The target is a HicB-like antitoxin domain-containing protein from Lactobacillales.

Target sequence (residues cited without a prefix): MLFYLAVFTQGERYITVTFPDIPSAITQGKTQEEALEMAQEVLGFALEDYEKYPKASDIVELQKQHPESTIAVIGIDMAAYNRRYHSKKAPNPFD

Starting antibody Fv (heavy chain H:, light chain L:, each numbered sequentially): VH: EVQLVESGGGLVQPGGSLRLSCAASGYTIELYSMNWVRQAPGKGLEWVGDISGNGGTTNYNQNFKDRFTISRDKSKNTAYLQMNSLRAEDTAVYYCARILPGDEPSNPLDYWGQGTLVTVSS VL: DIQMTQSPSSLSASVGDRVTITCRASESLTENGFNYLNWFQQKPGKAPKLLIYSASNLQSGVPSRFSGSGSGTDFTLTISSLQPEDFATYYCHQGLDTPYAFGQGTKVEIK

Predicted structure:
């Protein structure tokens, strides 16, 4: 299980979700529930490209930087993710 | 390698029906929305509709007044466009295109199929 | 619904010219600092290709002579030095809200 902080920012149409430690993981949803679901999906997709996973930021410091945003902890099991979804990478030789 | 291949186009009479397929390979369609875009001969691009990656949400261009339905089959890694009550104005090349998730939320249509021609004529 | 208007409808230019195409949206396409505006190139008989996403980001493999700028309702695609392979029709596209929409297209012809 990996855990990363996501920043949820309300706009006119969307709650935008960004991951400060994973710059390529950006998504949105029209509701909190949808934004949370999309956050989990984009986290798995973005982490596929990493050989070494980034370190997670401190929540207290992040909240100071985003006083008008909600910060949540998003978890992902990359082993389960990789078993379920077709990778963009070459096939794993252990298959 | 990501590929999208449309099929099912052809000649159909007004009032008829046709189902287009968009077969995806090189990725799992559950992760990304699939969009249908059409182009009438000599005309611009017109967005038809989409289906979300999880299949729970579809959106349609109102020009089609519930005549078109988008669906998918996860076991075949394929999205579909069911077109009913076809009219001459529906004559176009129909493309499928996916949104590549990633570093910007602008919903860019990064991968397009080759298109399949639908001709509605008597 | 968000309407997209491109200008000009067509243009004719020489190899090496700087070409500018504009796109205007009926509503702001900027939300939370992100621009929901994309540019596509389409050559005759081919599917469109993504050139630029989020107003200013070049898609992988796109030559650096292409650039995009703008925010809010007004956006610009620029080709800094037109090449023979750049004759095509260019479309802007809003990805902010459904129904998604394309501009009418700009046909670029080489003199």
């Amino acid at each position: 299980m990996l855990f990363y902080l996501a920043v949820f920012t309300q706009g006119e149409r969307y709650i935008t979700v960004t991951f400060p430690d994973i710059p390529s993981a950006i998504t949105q949803g029209k509701t909190q529930e949808e934004a949370l679901e999309m956050a989990q999906e984009v986290l798995g997709f973005a982490l596929e490209d990493y050989e070494k996973y980034p370190k997670a930021s401190d929540i207290v410091e992040l909240q100071k930087q985003h006083p008008e945003s909600t910060i949540a902890v998003i978890g992902i099991d990359m082993a389960a993710y990789n078993r379920r979804y077709h990778s963009k990478k070459a096939p794993n030789p252990f298959d | 390698e990501v590929q999208l291949v449309e099929s099912g186009g052809g000649l159909v009479q007004p009032g008829g029906s046709l189902r287009l397929s968009c077969a995806a390979s090189g990725y799992t369609i559950e992760l990304y929305s699939m969009n249908w875009v059409r182009q009438a001969p000599g005309k611009g691009l017109e967005w038809v509709g989409d289906i979300s990656g999880n299949g729970g949400t579809t959106n349609y261009n109102q020009n089609f007044k519930d005549r078109f339905t988008i669906s998918r089959d996860k076991s075949k890694n394929t999205a579909y466009l069911q077109m009913n009550s076809l009219r001459a104005e529906d004559t176009a090349v129909y493309y499928c295109a996916r949104i590549l998730p990633g570093d910007e939320p602008s919903n860019p249509l990064d991968y397009w199929g080759q298109g399949t021609l639908v001709t509605v004529s008597s | 619904d968000i309407q997209m208007t491109q200008s000009p409808s067509s243009l004719s230019a020489s190899v090496g010219d700087r070409v500018t195409i504009t796109c205007r949206a009926s509503e702001s396409l900027t939300e939370n600092g992100f621009n929901y505006l994309n540019w596509f190139q389409q050559k005759p008989g081919k599917a469109p290709k993504l050139l630029i996403y989020s107003a200013s980001n070049l898609q992988s493999g796109v030559p650096s002579r292409f650039s995009g700028s703008g925010s809010g309702t007004d956006f610009t695609l620029t080709i800094s030095s037109l090449q023979p392979e750049d004759f095509a029709t260019y479309y802007c596209h809003q990805g902010l809200d459904t129904p998604y929409a394309f501009g009418q297209g700009t046909k670029v012809e080489i003199k």

All structures and effects on binding described here are computed predictions, and none has been tested at the bench.

The first mutant combines H:T28L in CDR-H1 with L:E31F in CDR-L1 and comes out far behind in the prediction. In the starting design, H:Thr28 rests on Tyr85 and hydrogen-bonds to the His86 backbone, while L:Glu31 lies along the Gly11–Tyr14 loop and bonds to the backbone of Glu12, Arg13 and Tyr14. The mutant cannot be placed reliably on the target. Phenylalanine cannot replace a carboxylate's hydrogen bonds, which may contribute. The start remains the working design.

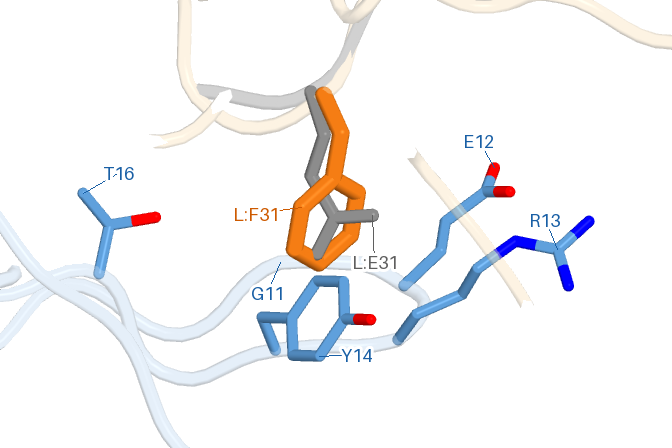
L:E31F is overlaid on the earlier pose beside Gly11–Tyr14 and Thr16, with the old side chain gray, the new one orange and target residues blue. In every panel, a dashed line is a polar contact in that particular model; the text follows the consensus of the predictions, so the two can differ.

With L:E31M and the CDR-L3 substitution L:D97Y, the modelled interface deteriorates sharply. L:Asp97 forms salt bridges with Arg13 and Lys30, so the pair removes acids from both the loop backbone and its basic surroundings. Again no dependable pose emerges.

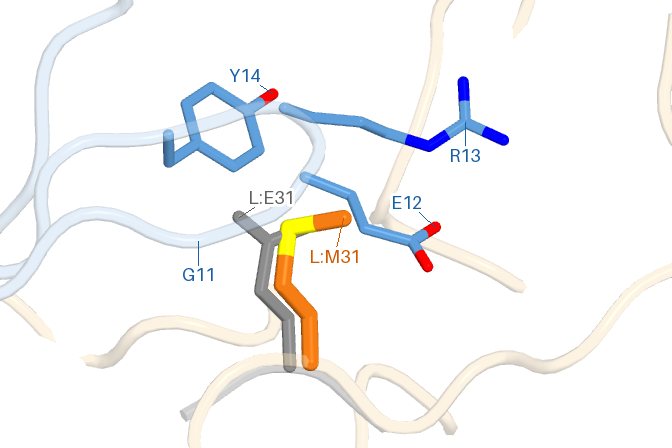
L:E31M is overlaid on the earlier pose at Gly11–Tyr14.

L:E31D with L:D97E leaves the prediction essentially unchanged and is not adopted. The shorter L:Asp31 covers less of the loop but keeps the backbone hydrogen bonds, and L:Glu97 still pairs with Arg13, though no longer with Lys30. Retaining the carboxylates appears to make these changes in length tolerable.

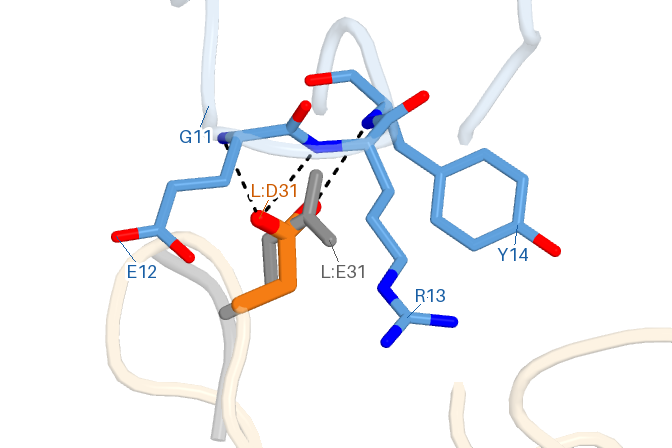
L:E31D is shown with Gly11–Tyr14.

The CDR-H3 substitutions H:G102F and H:E104L give a better predicted binder. H:Gly102 only grazes Ser24 and Ile26, whereas H:Phe102 lies against strand residue Thr27 and the helix face formed by Met38, Glu41, Val42 and Phe45. H:Leu104 makes no lasting contact in place of the glutamate's marginal one with Ile26. As the pose adjusts, H:Pro101 leaves Phe45 for Met38 and a backbone hydrogen bond to Thr27, H:Leu31 reaches Phe45, and H:Asp103 loses its backbone bond to Ser24. Covering a largely hydrophobic surface with an aromatic ring is a plausible source of the gain, although the substitutions are not separated. This becomes the working design.

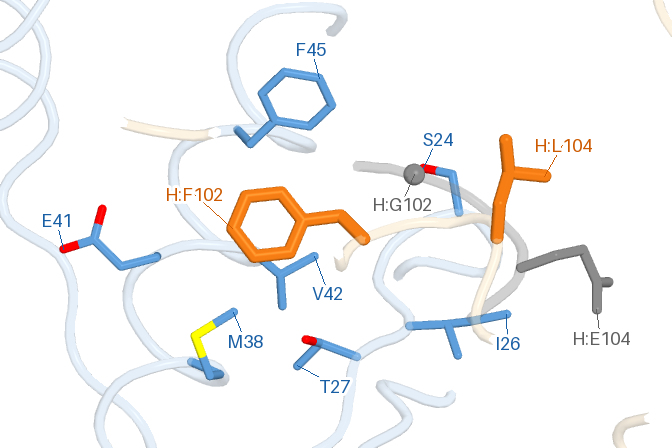
H:G102F and H:E104L are shown with Ile26, Thr27, Met38, Glu41, Val42 and Phe45.

Adding H:P105R and L:F34Q produces a far poorer predicted binder. In CDR-H3, H:Arg105 keeps the proline's contact with Ile26 and adds a backbone bond to Gln28. In CDR-L1, however, L:Gln34 loses the phenylalanine's hold on Thr16 and Ile26. The binder shifts, and new hydrogen bonds from H:Asn107 to Tyr14 and Gln28 apparently do not offset the lost nonpolar cover.

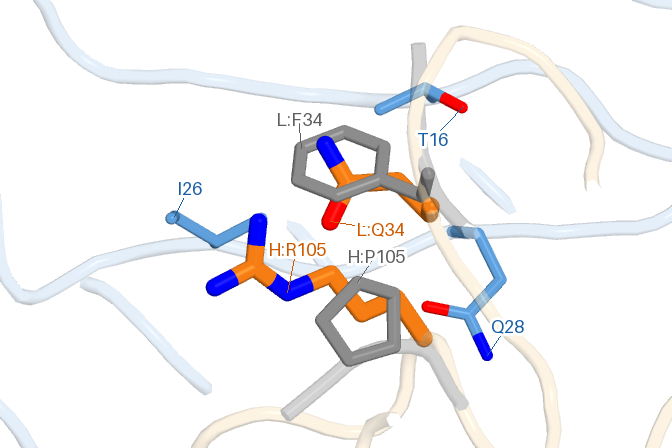
H:P105R and L:F34Q are shown with Thr16, Ile26 and Gln28.

The mutant carrying H:N107L and L:D97N is inferior by the score. CDR-H3 position H:107 only brushes Tyr14 and Gln28 with either side chain. L:Asn97 stays against Arg13 but, being neutral, cannot form the salt bridges to Arg13 and Lys30. This suggests that the charge matters as well as the shape.

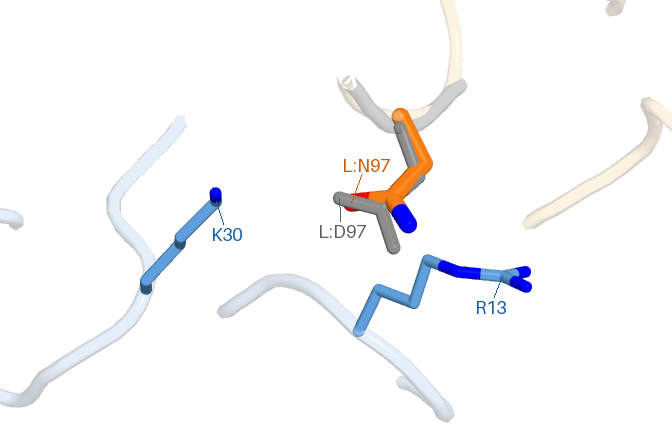
L:D97N is shown with Arg13 and Lys30.

L:F34S together with L:Y36Q falls well behind the working design. These CDR-L1 rings cover Thr16 and Ile26 (L:Phe34) and Tyr14 (L:Tyr36), and neither polar replacement stays in contact. The pose moves, and L:Asn32 loses its bond to the Thr9 backbone. The rings may therefore position their neighbours as well as bury surface.

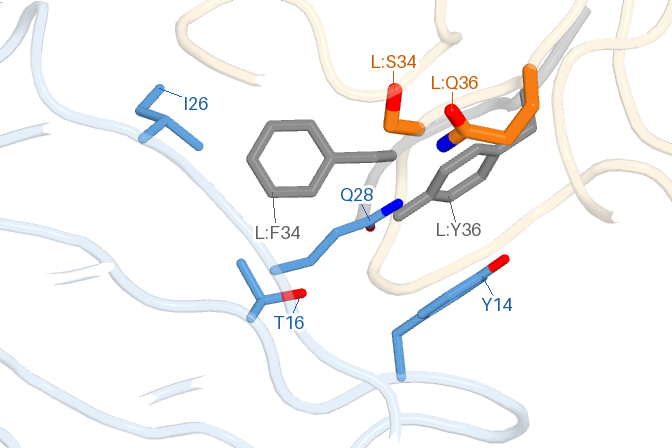
L:F34S and L:Y36Q are shown with Tyr14, Thr16, Ile26 and Gln28.

For H:P105L with L:N32R, the prediction is about level, and the working design stays. H:Leu105 extends from Ile26 to Thr27 and Gln28, with a backbone bond to the latter. In CDR-L1, L:Arg32 touches Thr9 and Gly11 but gives up the asparagine's hydrogen bonds to Thr16 and the Thr9 backbone. In the altered pose L:Tyr36 bonds to Gln28 while L:Phe34 leaves Thr16 and Ile26, so gains and losses may cancel.

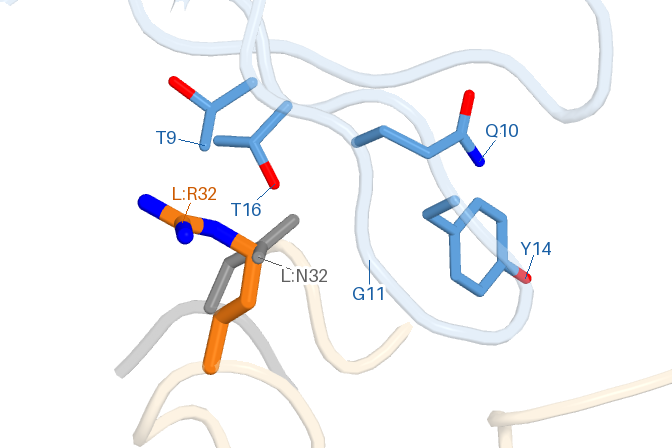
L:N32R is shown with Thr9, Gly11, Tyr14 and Thr16.

The modelled interface deteriorates with L:N32T and L:Y36I. L:Thr32 preserves the bond to Thr16 but not the one to the Thr9 backbone, and L:Ile36 does not maintain the tyrosine's contact with Tyr14. Both side chains are shorter and branched, and probably lack the necessary reach.

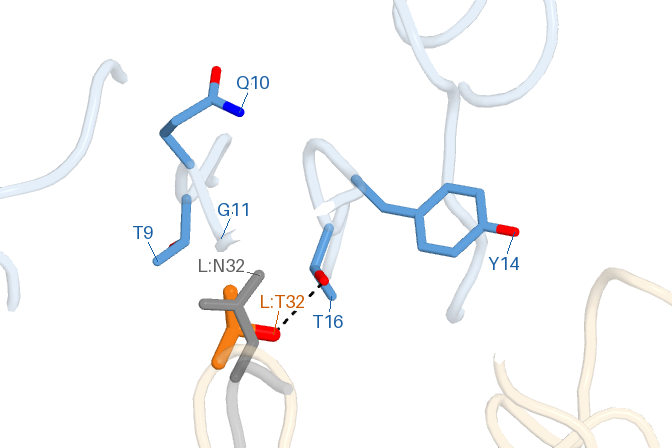
L:N32T is shown with Thr9, Gly11, Tyr14 and Thr16.

L:E31R and L:N32H yield a markedly inferior mutant by the score. No reliable complex is obtained, so its contacts are unknown. In the existing pose, arginine would put a positive charge beside Arg13, where a carboxylate bonds to the backbone, and histidine would add bulk at Thr9 and Thr16.

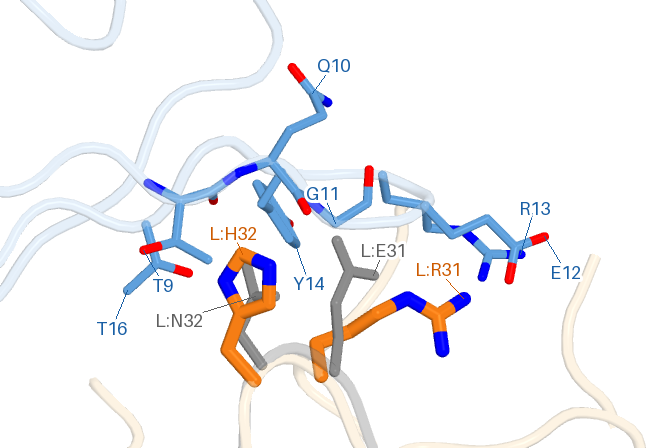
L:N32H and L:E31R are overlaid on the earlier pose at Thr9–Tyr14 and Thr16.

Pairing H:T28I with L:E31D comes out ahead in the prediction. H:Ile28 touches both Tyr85 and His86, where the threonine in the working design touches only Tyr85, and H:Leu31 gains Glu41. L:Asp31 again preserves the backbone bonds with less coverage of the loop. Since the earlier mutant containing L:E31D was level, added nonpolar contact at the helix end is a reasonable but unproven explanation. Both substitutions enter the working design.

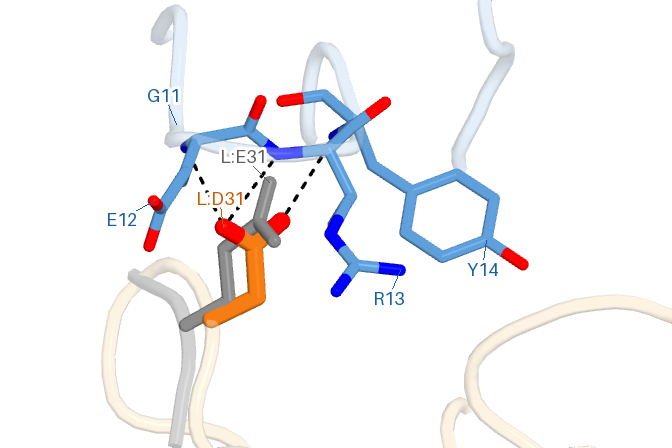
L:E31D is shown against the Gly11–Tyr14 loop.

H:P101L with H:N107P is a much poorer predicted binder. H:Pro101 sits on Met38 and bonds through its backbone to Thr27, whereas the leucine merely skims Gln28. H:Pro107 loses the asparagine's faint contacts with Tyr14 and Gln28. The binder moves, separating H:Phe102 from Phe45 and breaking the backbone bond between H:Asp103 and Ile26. Removing one proline and introducing another probably reshapes CDR-H3.

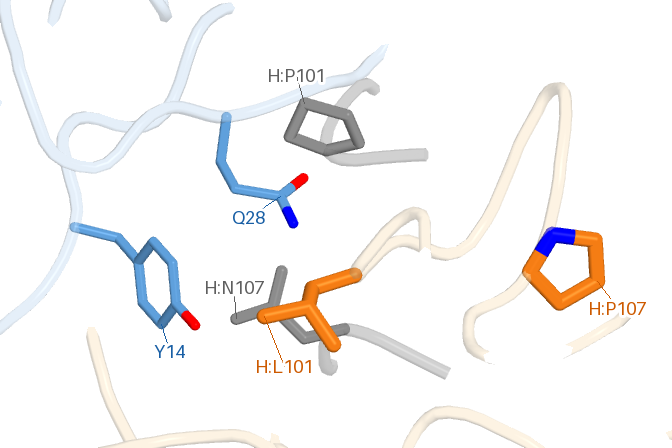
H:P101L and H:N107P are shown near Tyr14 and Gln28, with the old binder overlaid on the new pose.

H:F102V, accompanied by the reversion L:D31E, comes out behind. Valine retains Val42 and Phase-neighbouring Phe45 but no longer reaches Thr27, Met38 or Glu41, and CDR-H1 loses contacts with Phe45, Tyr85 and His86. L:Glu31 restores the wider loop coverage with the same backbone bonds. The result is consistent with a need for bulk at H:102, though the reversion may contribute.

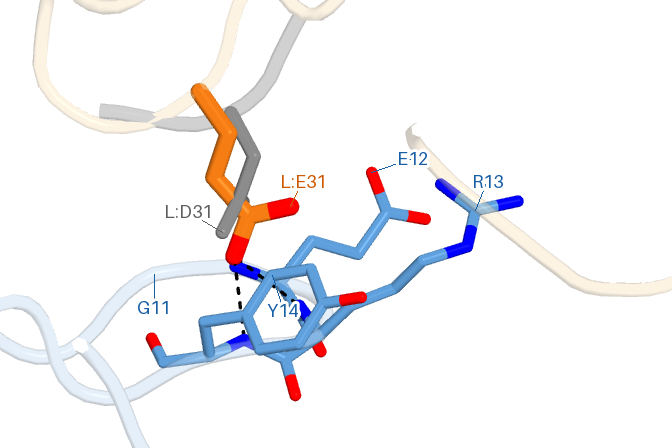
L:D31E is shown with Gly11–Tyr14.

The combination of H:P101Q and H:D103P is also inferior by the score. H:Gln101 keeps the Thr27 and Met38 contacts and adds hydrogen bonds to Glu34 and the Gln28 backbone. H:Pro103 touches Phe94 but loses the aspartate's backbone bond to Ile26, as might be expected of a residue without an amide hydrogen. The pose shifts and CDR-H1 again loses contacts with Phe45, Tyr85 and His86, which may outweigh the new bonds.

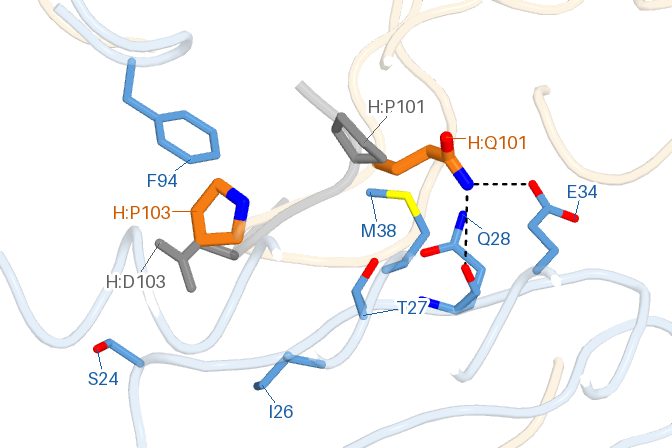
H:P101Q and H:D103P are shown with Ile26, Thr27, Gln28, Glu34, Met38 and Phe94.

Introducing L:D31R and L:N32Y causes the modelled interface to deteriorate severely. The substitutions remove the carboxylate at the Glu12–Tyr14 backbone and the amide at Thr9 and Thr16, and no trustworthy pose results. Every mutant so far without an acid at L:31 behaves this way, although each carries a second substitution.

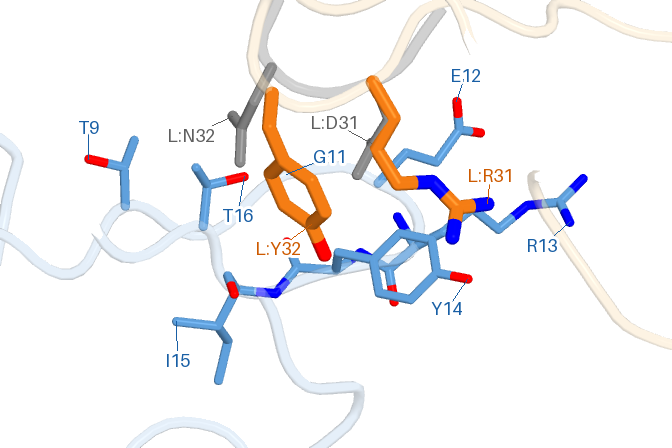
L:N32Y and L:D31R are overlaid on the earlier pose at Thr9 and Gly11–Thr16.

With H:E30P and H:L104I, the modelled interface improves. In CDR-H1, H:Pro30 rests on Tyr85 as the glutamate did, and H:Ile104 makes only glancing contact with Ile26, where leucine had no steady partner. Elsewhere, L:Asn32 gains contact with Thr9 and a bond to the Tyr14 backbone. The direct contacts explain little, but proline may stiffen CDR-H1 in a suitable shape. The pair is carried into the working design.

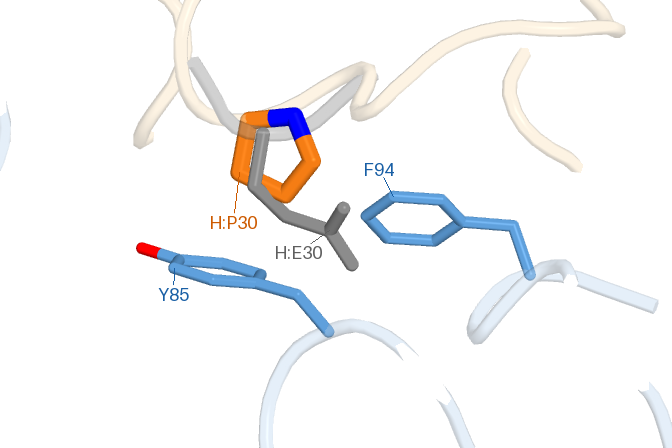
H:E30P is shown with Tyr85 and Phe94.

H:L100F and H:N107R, both in CDR-H3, make a poorer predicted binder. H:Phe100 contacts Phe45 just as the leucine does. H:Asn107 now hydrogen-bonds to Tyr14 and Gln28, and arginine keeps only Tyr14. The pose changes, with H:Phe102 leaving Phe45 and L:Asn32 losing the Tyr14 backbone, so the larger side chains may crowd an established fit.

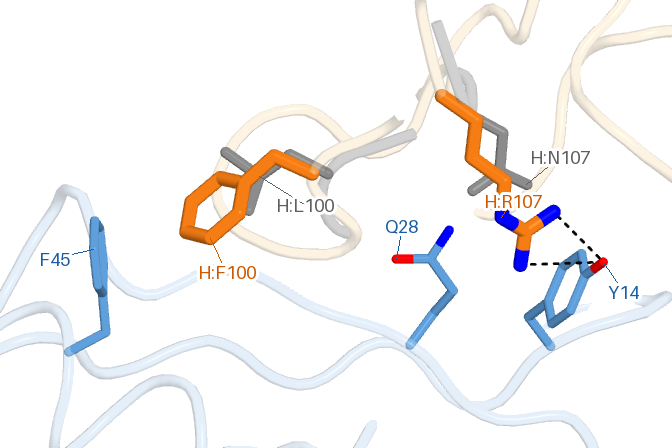
H:N107R and H:L100F are shown with Tyr14, Gln28 and Phe45.

The prediction for H:L100P with H:P101N is about equal to that for the working design, which is retained. H:Pro100 gives up Phe45, while H:Asn101 preserves the proline's contacts and adds hydrogen bonds to Thr27 and the Gln28 backbone. H:Phe102 loses Thr27 and Met38, but H:Ile28 reaches Phe45 and H:Leu31 reaches Val42. Contacts appear to be redistributed without net gain.

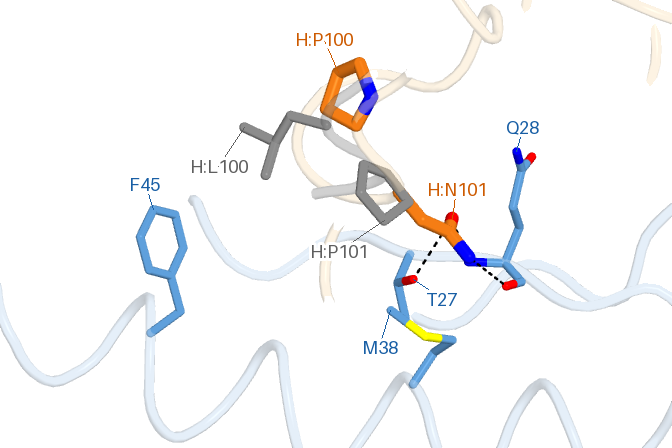
H:P101N and H:L100P are shown with Thr27, Gln28, Met38 and Phe45.

The best design overall carries H:T28I, H:E30P, H:G102F, H:E104I and L:E31D. It comes out far ahead of the start in the prediction, and its interface is modelled with confidence.

Final sequence: VH: EVQLVESGGGLVQPGGSLRLSCAASGYIIPLYSMNWVRQAPGKGLEWVGDISGNGGTTNYNQNFKDRFTISRDKSKNTAYLQMNSLRAEDTAVYYCARILPFDIPSNPLDYWGQGTLVTVSS VL: DIQMTQSPSSLSASVGDRVTITCRASESLTDNGFNYLNWFQQKPGKAPKLLIYSASNLQSGVPSRFSGSGSGTDFTLTISSLQPEDFATYYCHQGLDTPYAFGQGTKVEIK

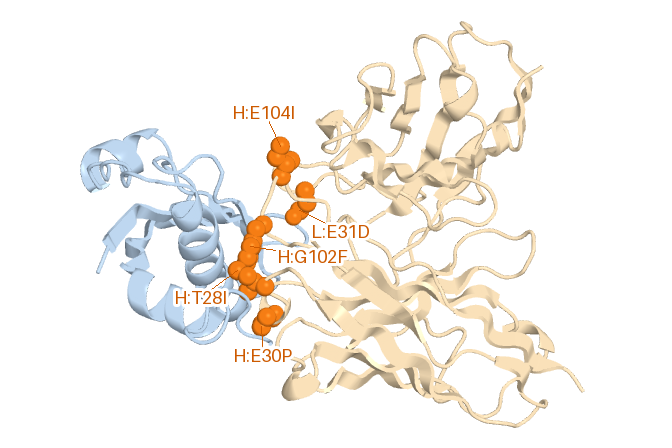
The final complex is shown with the target pale blue, the binder pale orange and the side chains that differ from the start as orange spheres.

On this target, the predictions favor an acidic light-chain anchor combined with hydrophobic heavy-chain contacts, with the caveat that all substitutions were assessed in pairs. The anchor consists of aspartate or glutamate at L:31 for the Glu12–Tyr14 backbone and an acid at L:97 for Arg13, which L:Glu27 also engages. Beside it, L:Asn32 supplies hydrogen bonds, and aromatic rings at L:34 and L:36 cover Thr16 and Tyr14.

In the heavy chain, the predictions favor a large aromatic residue at H:102 against the Met38–Phe45 helix face, and nonpolar H:Ile28, H:Pro30 and H:Leu31 around Tyr85. The CDR-H3 backbone should stay bonded to the strand at Ile26 and Thr27, with proline or asparagine at H:101 and a small amide at H:107 for Tyr14 and Gln28. They disfavor nonpolar or basic residues at L:31, loss of charge at L:97, non-aromatic replacements at L:34 and L:36, and new prolines at H:103 or H:107. Additional hydrogen bonds are not predicted to help when they come at the expense of established packing.